# Varying a minibinder against a Trichonephila gag protein

The target is a retrotransposon gag domain-containing protein from Trichonephila.

Target sequence: MPIQNFLDHFENICNSFEITEKQKIIFLTKLVSGPIATFIKSNPIPRSFPEFKLNLVREFGTQINPAEIHFQLAKTEKTSKETHIKYFYRMQDIASRINLEEEAEKFYIIKGLKEDRAIEMQLKSSIDI

Starting minibinder sequence: SLFDSMGLSPEERKFLRMVLNLERALVEGGDVDEAIEEFERSDDPVYRHAARFAKVLVALLREYGVFL

This is the structural model for those sequences.
Amino acid sequence: MPIQNFLDHFENICNSFEITEKQKIIFLTKLVSGPIATFIKSNPIPRSFPEFKLNLVREFGTQINPAEIHFQLAKTEKTSKETHIKYFYRMQDIASRINLEEEAEKFYIIKGLKEDRAIEMQLKSSIDI
Amino acid sequence: SLFDSMGLSPEERKFLRMVLNLERALVEGGDVDEAIEEFERSDDPVYRHAARFAKVLVALLREYGVFL
Repeated sequence: MPIQNFLDHFENICNSFEITEKQKIIFLTKLVSGPIATFIKSNPIPRSFPEFKLNLVREFGTQINPAEIHFQLAKTEKTSKETHIKYFYRMQDIASRINLEEEAEKFYIIKGLKEDRAIEMQLKSSIDI
Repeated sequence: SLFDSMGLSPEERKFLRMVLNLERALVEGGDVDEAIEEFERSDDPVYRHAARFAKVLVALLREYGVFL
């Protein structure tokens, strides 16, 4: 989780320099930008750094449930309106959100092709995805 | 907001001044290393210590890239 890792490292640096809990909040507020800065400005600032950290992780933490990604991959099929190439990239995009083994990714991609057995058999025998 | 930081010691205020100088350099596209070096050359040991803190912070910010 990128935001959690950043906040943990930031906290460790601050602690090694004996930065107080309130100063941690001030320093983060001054140094972050983009969506995180907008969120901080739009909400009440908590009195404790643990609560401040929890709010940031809740809002910006990666909420990846691997079971949900596997469910999405299992349910996803190529449509007649998309090319095989667009279908392939769409499946790769979903799969990239977790650390999925190459063979499992091939399984989901081939499964979703359903409508063309000749292509399915060719993909199973030769593809290096 | 600075009012949430009421009760800062003189040393804490010096660290804050270093961080504000760093923020200014980042916002204006200035030389971050030069901004820190300015404090590193200070006669005040608290400012020199704050400069060391700022160097580690900059390394963290560069590593994550997302915040600046």

Nothing here is measured in the lab: both the structures and the effects on binding are computational predictions.

## E12I/F53W

In the starting binder, E12 on helix 1 hydrogen-bonds to target T20 and Q23, while F53 on helix 3 nestles among target I13, C14, F17, I19 and F27. Replacing them with isoleucine and tryptophan is computed to be very unfavorable.

No reliable binding arrangement emerges. Isoleucine's side chain cannot hydrogen-bond and tryptophan may be too large for the hydrophobic patch, so either could be responsible. The starting binder remains the parent sequence, on which the next design is built.

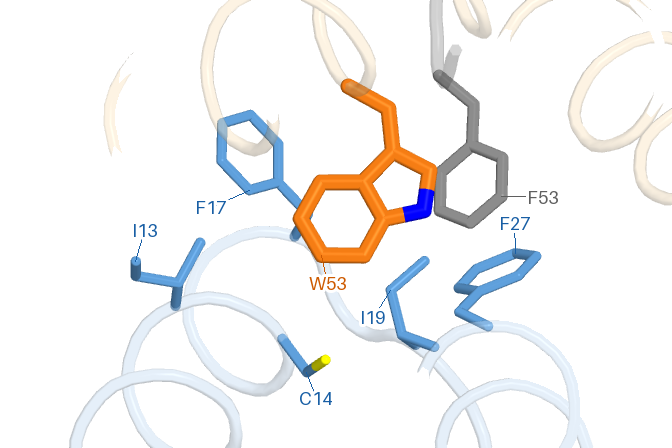
F53W beside target I13, C14, F17, I19 and F27, with the old side chain gray, the new one orange and target residues blue. Each close-up shows one of several predicted models, with close polar atoms joined by dashes; the text goes by what most predictions agree on, which may be fewer bonds.

## L61I

Binder L61, on helix 3, rests against target F6. With isoleucine in its place, the design scores about level with the parent sequence, which keeps its leucine.

The isoleucine touches target L31 instead. These side chains are equal in size, and one hydrophobic contact probably substitutes for the other.

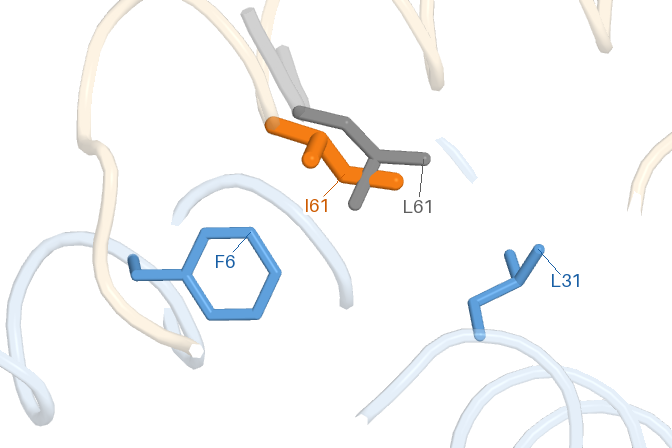
L61I with target F6 and L31.

## L22M/Y64L

Methionine replaces binder L22, which touches target L31 from helix 1. Leucine replaces Y64 on helix 3, which lies against target N5 and F6 and hydrogen-bonds to H9. Computed binding goes down, and neither replacement is kept.

M22 still reaches target L31, but L64 retains only target F6. Losing the tyrosine's hydrogen bond and broad ring is a plausible cause, though the methionine may contribute.

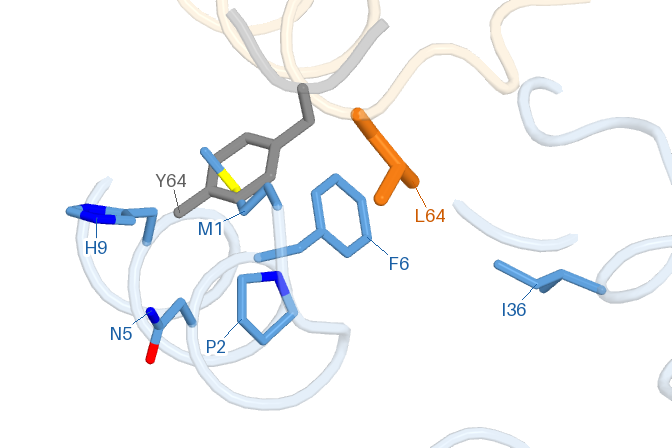
Y64L with target M1, P2, N5, F6, H9 and I36.

## V19Y

On helix 1, the binder's small V19 sits against target F27 and L31. Tyrosine here is predicted to be very harmful, so valine stays.

The ring keeps both neighbors, adds target K30 and hydrogen-bonds to the backbone of F27. Elsewhere, however, binder L16, L22 and F67 lose target F27, L31 and V32, respectively. The larger residue seems to make its contacts at the expense of the surrounding fit.

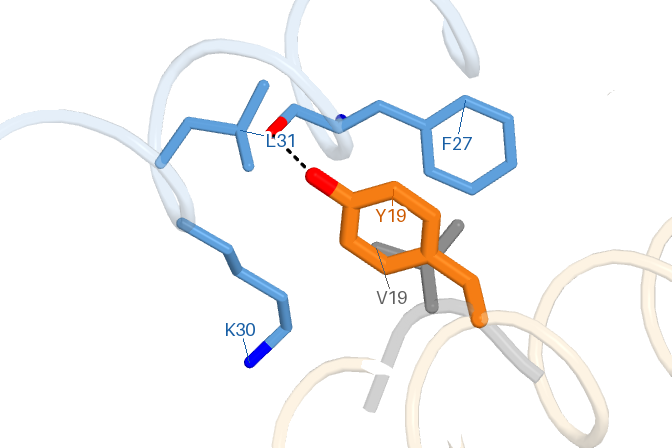
V19Y with target F27, K30 and L31.

## F53Y

This design adds just a hydroxyl to binder F53, the ring surrounded by target I13, C14, F17, I19 and F27. It scores far below the parent sequence and is dropped.

The modelled complex is too uncertain to show new contacts. A likely explanation is that the hydroxyl finds neither room nor a hydrogen-bond partner in this greasy patch.

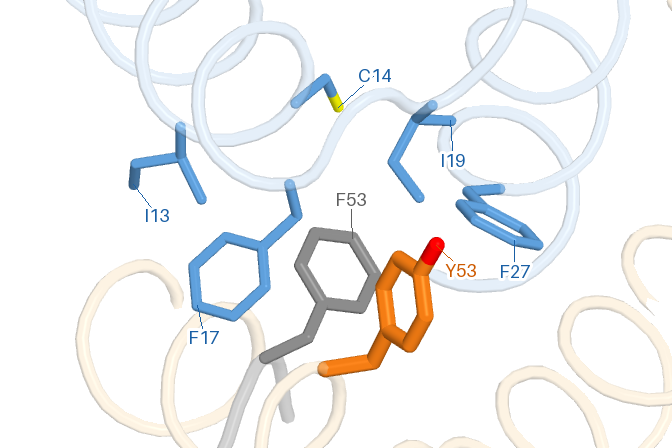
F53Y overlaid on the parent sequence's pose, with target I13, C14, F17, I19 and F27.

## F15V/R52V

Two binder residues become valine: F15 on helix 1, which contacts target I19, and R52 on helix 3, which only grazes target F17. The pair is predicted to be harmless but offers no clear gain, leaving the parent sequence unchanged.

V15 now meets target F27, and V52 settles against target F17. Both positions may accept a small hydrophobic residue, or a gain at one may mask a loss at the other.

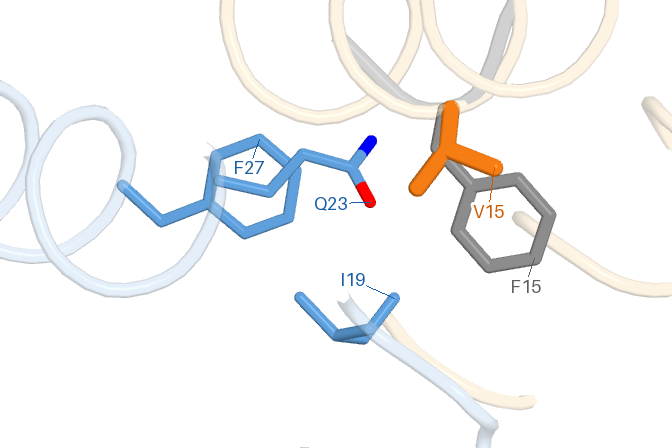
F15V with target I19, Q23 and F27.

## V19F/L61G

Binder V19, next to target F27 and L31, becomes phenylalanine, while binder L61, next to target F6, becomes glycine. Computed binding goes down sharply, and the pair is discarded.

F19 reaches target F27, K30 and L31, but binder L16, L20 and L22 lose their respective contacts with those same residues. G61 makes no lasting contact. Crowding at position 19 would echo V19Y, although glycine also removes packing and may loosen helix 3.

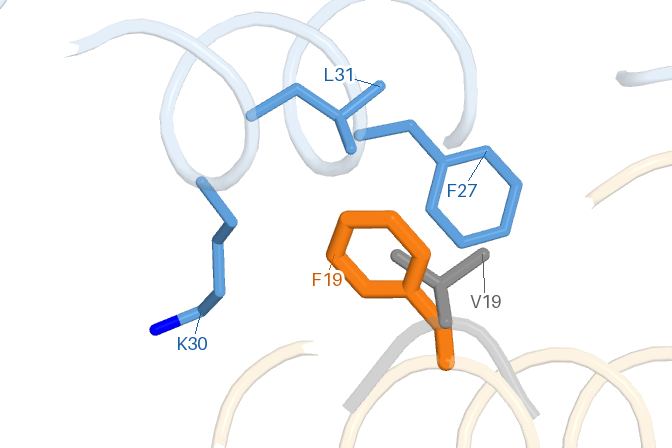
V19F with target F27, K30 and L31.

## L2E/F67W

These replacements sit in loops at opposite ends of the binder. L2, which has no consistent target contact, becomes glutamate, and F67, which lies against target F6, V32 and I36, becomes tryptophan. The design scores above the parent sequence and takes its place.

The contacts do not explain why. E2 finds no stable partner, and W67 merely brushes target L31, V32 and S33. This comparison alone cannot credit either replacement.

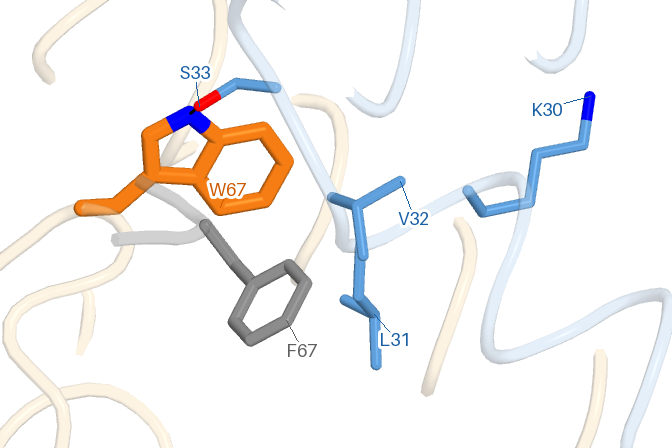
F67W with target K30, L31, V32 and S33, the old binder overlaid on the new pose.

## L22W

Tryptophan takes the place of binder L22, the helix 1 neighbor of target L31. The replacement is computed to be strongly unfavorable and is not carried forward.

W22 fails to settle on the target, and binder V19 and Y64 lose target L31 and P2, respectively. New contacts elsewhere, including a salt bridge from binder E2 to target K30, do not compensate. The bulky ring probably shifts how the binder sits.

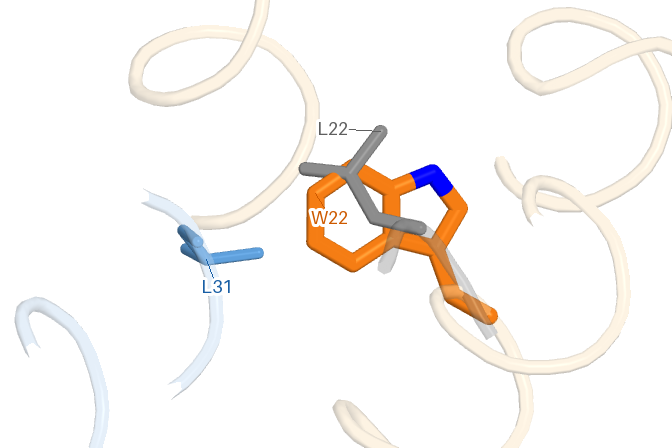
L22W with target L31.

## V19L/L20G

On helix 1, binder V19 touches target F27 and L31, and binder L20 leans on target K30. Changing them to leucine and glycine is predicted to be very harmful, so the parent sequence stands.

L19 holds only target F27, G20 hardly reaches target K30, and binder L22 loses target L31, despite some new contacts earlier in the helix. Extra length at 19 could disturb the fit, as could a flexible glycine at 20.

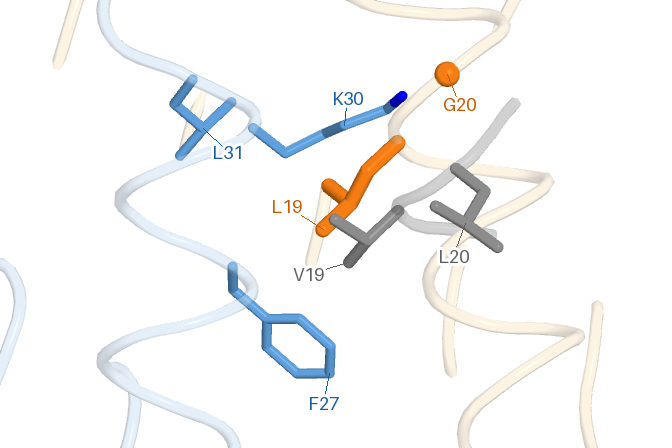
V19L/L20G with target F27, K30 and L31.

## V19W

Here binder V19 alone changes, putting tryptophan beside target F27 and L31. The design scores far below the parent sequence and is set aside.

W19 contacts target F27, K30 and L31, while binder L16 loses target F27 and binder L22 loses target L31. Tyrosine and phenylalanine come with the same losses, suggesting that a large ring here props helix 1 away from the target.

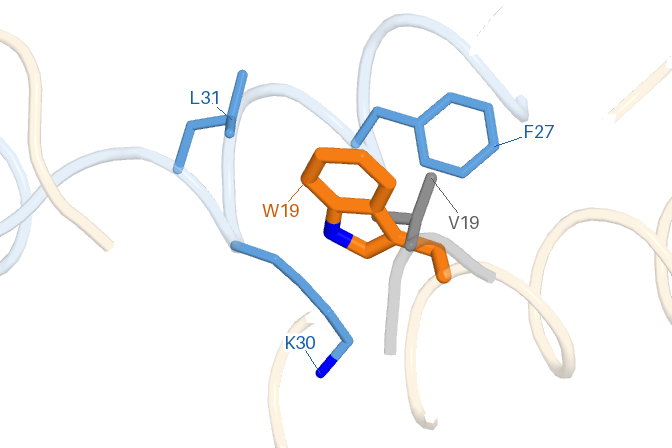
V19W with target F27, K30 and L31.

## W67F

Binder W67, in light contact with target L31, V32 and S33, returns to phenylalanine while E2 stays. Computed binding is essentially unchanged, and the parent sequence keeps W67.

F67 skims the same residues. Because this design differs from the starting binder only by L2E, the glutamate probably accounts for the gain from L2E/F67W.

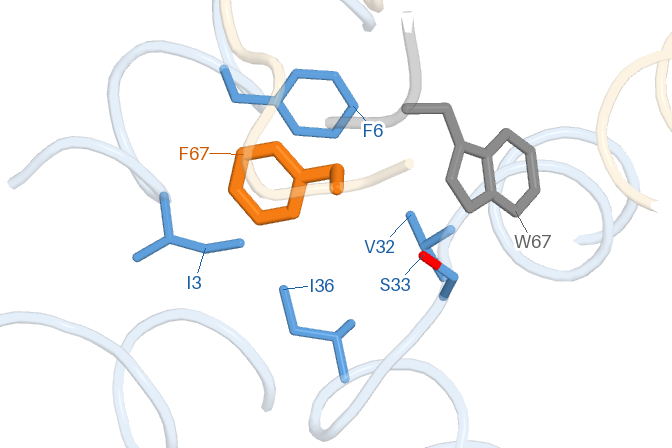
W67F with target I3, F6, V32, S33 and I36, the old binder overlaid on the new pose.

## F53P/Y64R

Proline replaces binder F53, which sits among target I13, C14, F17, I19 and F27. Arginine replaces binder Y64, which contacts target M1, P2, N5 and F6 and hydrogen-bonds to H9. Together they are computed to be highly unfavorable, and both are dropped.

The binder has no dependable placement. Proline removes the ring and may distort helix 3, while arginine brings charge to a partly hydrophobic site. Their effects cannot be separated here.

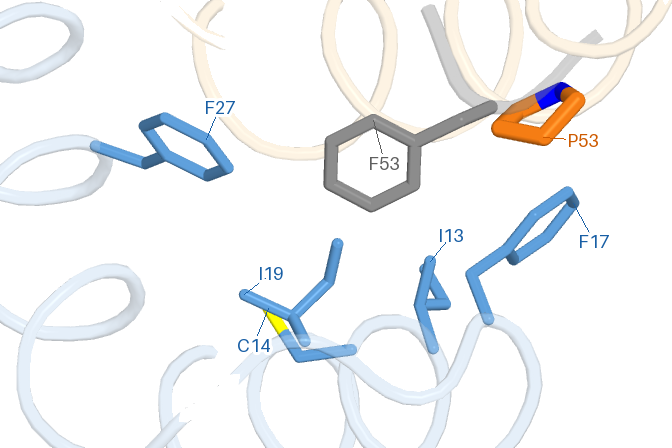
F53P overlaid on the parent sequence's pose, with target I13, C14, F17, I19 and F27.

## L22Y

This design puts tyrosine at binder L22, opposite target L31. Computed binding goes down steeply, so leucine remains.

Y22 still touches target L31, and the only contact lost is between binder Y64 and target P2, which hardly explains so large a drop. Taken with L22W, the result suggests that aromatic rings suit this position poorly.

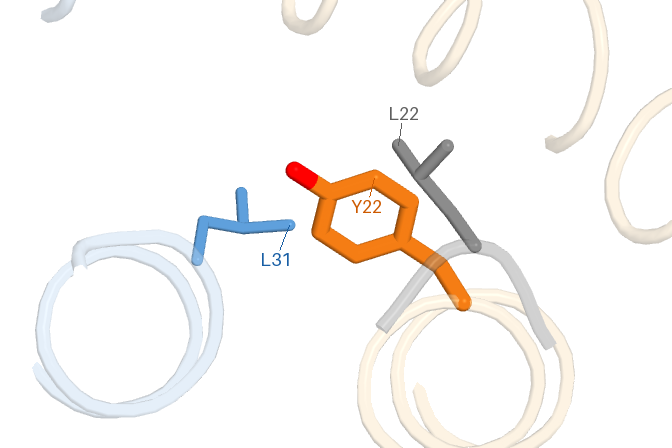
L22Y with target L31.

## W67L

Leucine replaces binder W67, the loop residue that brushes target L31, V32 and S33. The replacement is predicted to be helpful and joins the parent sequence.

L67 makes a backbone hydrogen bond with target S33, and binder V66 pairs its own backbone with that of S33. Farther away, binder E23 gains a salt bridge to target K30, though binder L16 loses target F27. A smaller side chain may let the binder's tail lie closer to the target loop.

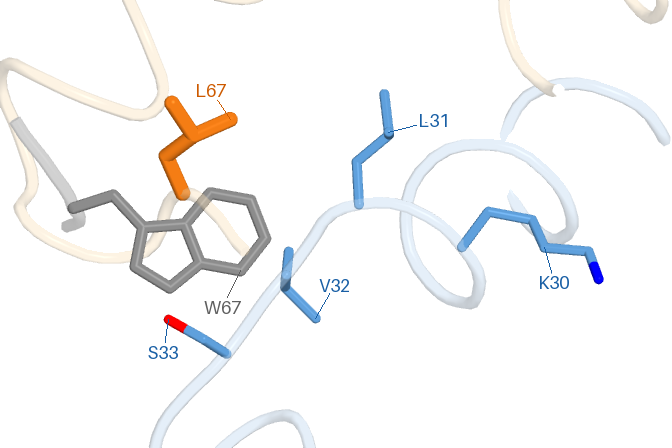
W67L with target K30, L31, V32 and S33.

## F3N

In the binder's opening loop, F3 rests on target K30. Asparagine here is computed to be about neutral, and the parent sequence retains phenylalanine.

N3 makes no persistent contact with the target. The ring's contact with K30 therefore seems to contribute little, perhaps because this end of the chain is mobile.

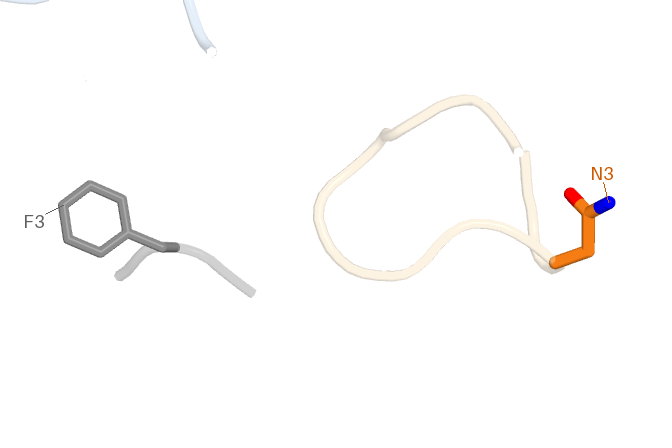
F3N with the old binder overlaid on the new pose and no target residue near enough to draw.

## L57A

Binder L57 on helix 3, which contacts target F10 and L31, is shortened to alanine. Computed binding goes up, making this design the parent sequence.

A57 touches target F27. Binder E2 gains a salt bridge to target K30, and both E2 and F3 reach target I45, while binder E12, F15 and R52 give up some contacts. Trimming the side chain may allow the whole binder to settle into a better position.

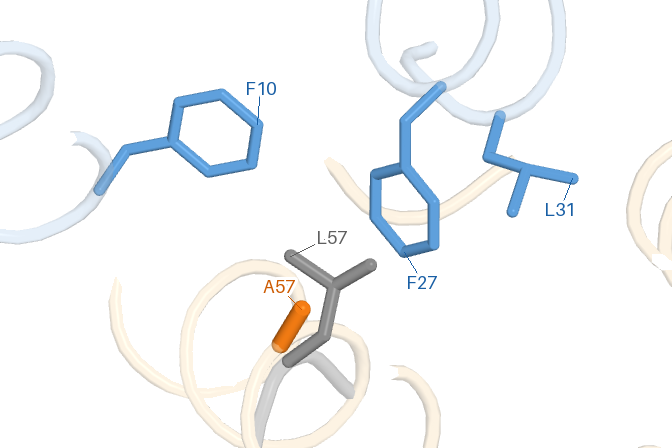
L57A with target F10, F27 and L31.

## E23Y/R52M

Binder E23 on helix 1, which forms a salt bridge with target K30, becomes tyrosine. Binder R52, at the edge of target F17, becomes methionine. The design scores far below the parent sequence and is not kept.

Its binding arrangement cannot be predicted with confidence. Losing the charge pair is a reasonable suspect, since position 52 tolerates valine in F15V/R52V, but neither replacement is tested alone.

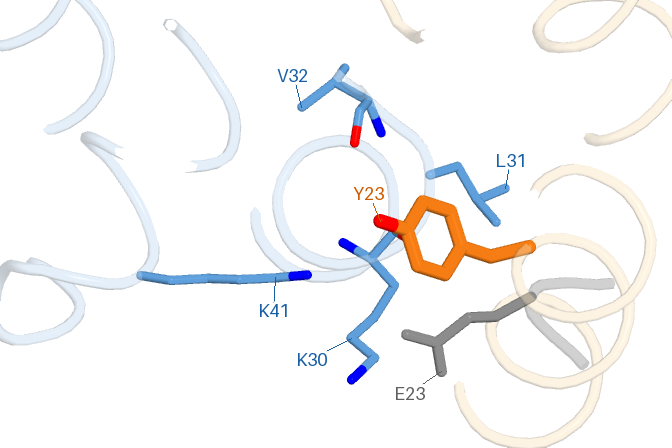
E23Y overlaid on the parent sequence's pose, with target K30, L31, V32 and K41.

## F15R

Arginine replaces binder F15, which now lies against target Q23, I26 and F27. This is predicted to be very harmful, and phenylalanine stays.

There is no trustworthy complex to inspect. Given that valine is tolerated in an earlier paired design, the likelier problem is placing a charge against hydrophobic residues, rather than losing the ring.

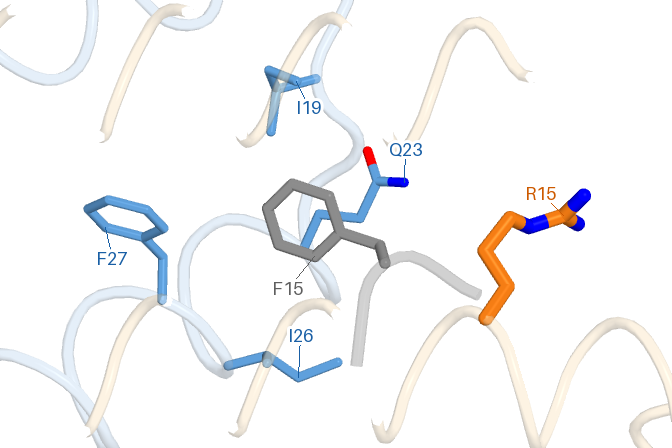
F15R overlaid on the parent sequence's pose, with target I19, Q23, I26 and F27.

## L2E/L57A/F67L

The best design overall combines L2E, L57A and F67L, the last by way of tryptophan. It scores far above the starting binder, and its interface is predicted with confidence.

Final sequence: SEFDSMGLSPEERKFLRMVLNLERALVEGGDVDEAIEEFERSDDPVYRHAARFAKVAVALLREYGVLL

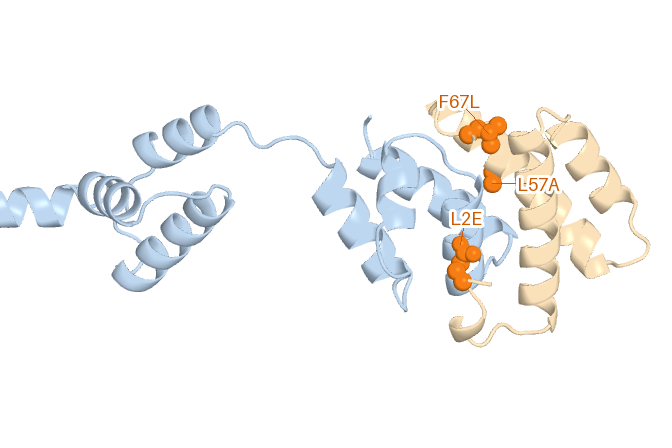
The final complex, with the target pale blue, the binder pale orange and the side chains changed by L2E/L57A/F67L as orange spheres.

## What this target wants from a binder

The predictions favor a hydrophobic face with closely matched side-chain sizes. On helix 3, binder F53 fills the patch formed by target F10, I13, C14, F17, I19 and F27, where even tyrosine fares badly. Binder V56, L60 and L61 extend that face, with isoleucine tolerated at 61, and Y64 hydrogen-bonds to target H9. Alanine is preferred over leucine at binder position 57.

On helix 1, they favor a small valine at 19 and leucine at 22, both against target L31, and a hydrophobic residue at 15, near target I26 and F27. Binder glutamates supply polar contacts: E12 hydrogen-bonds to target T20, while E2 and E23 pair with target K30. In the binder's tail, leucine at 67 is favored over an aromatic ring and comes with backbone hydrogen bonds to target S33.

The predictions argue against aromatic rings at binder positions 19 and 22, arginine at 15 and replacing F53. Designs that put glycine or proline in the interface helices, or remove binder E12, E23 or Y64, also fare poorly, though that evidence comes only from paired replacements. Bulk deserves particular caution, because a larger side chain can gain contacts of its own while costing its neighbors theirs.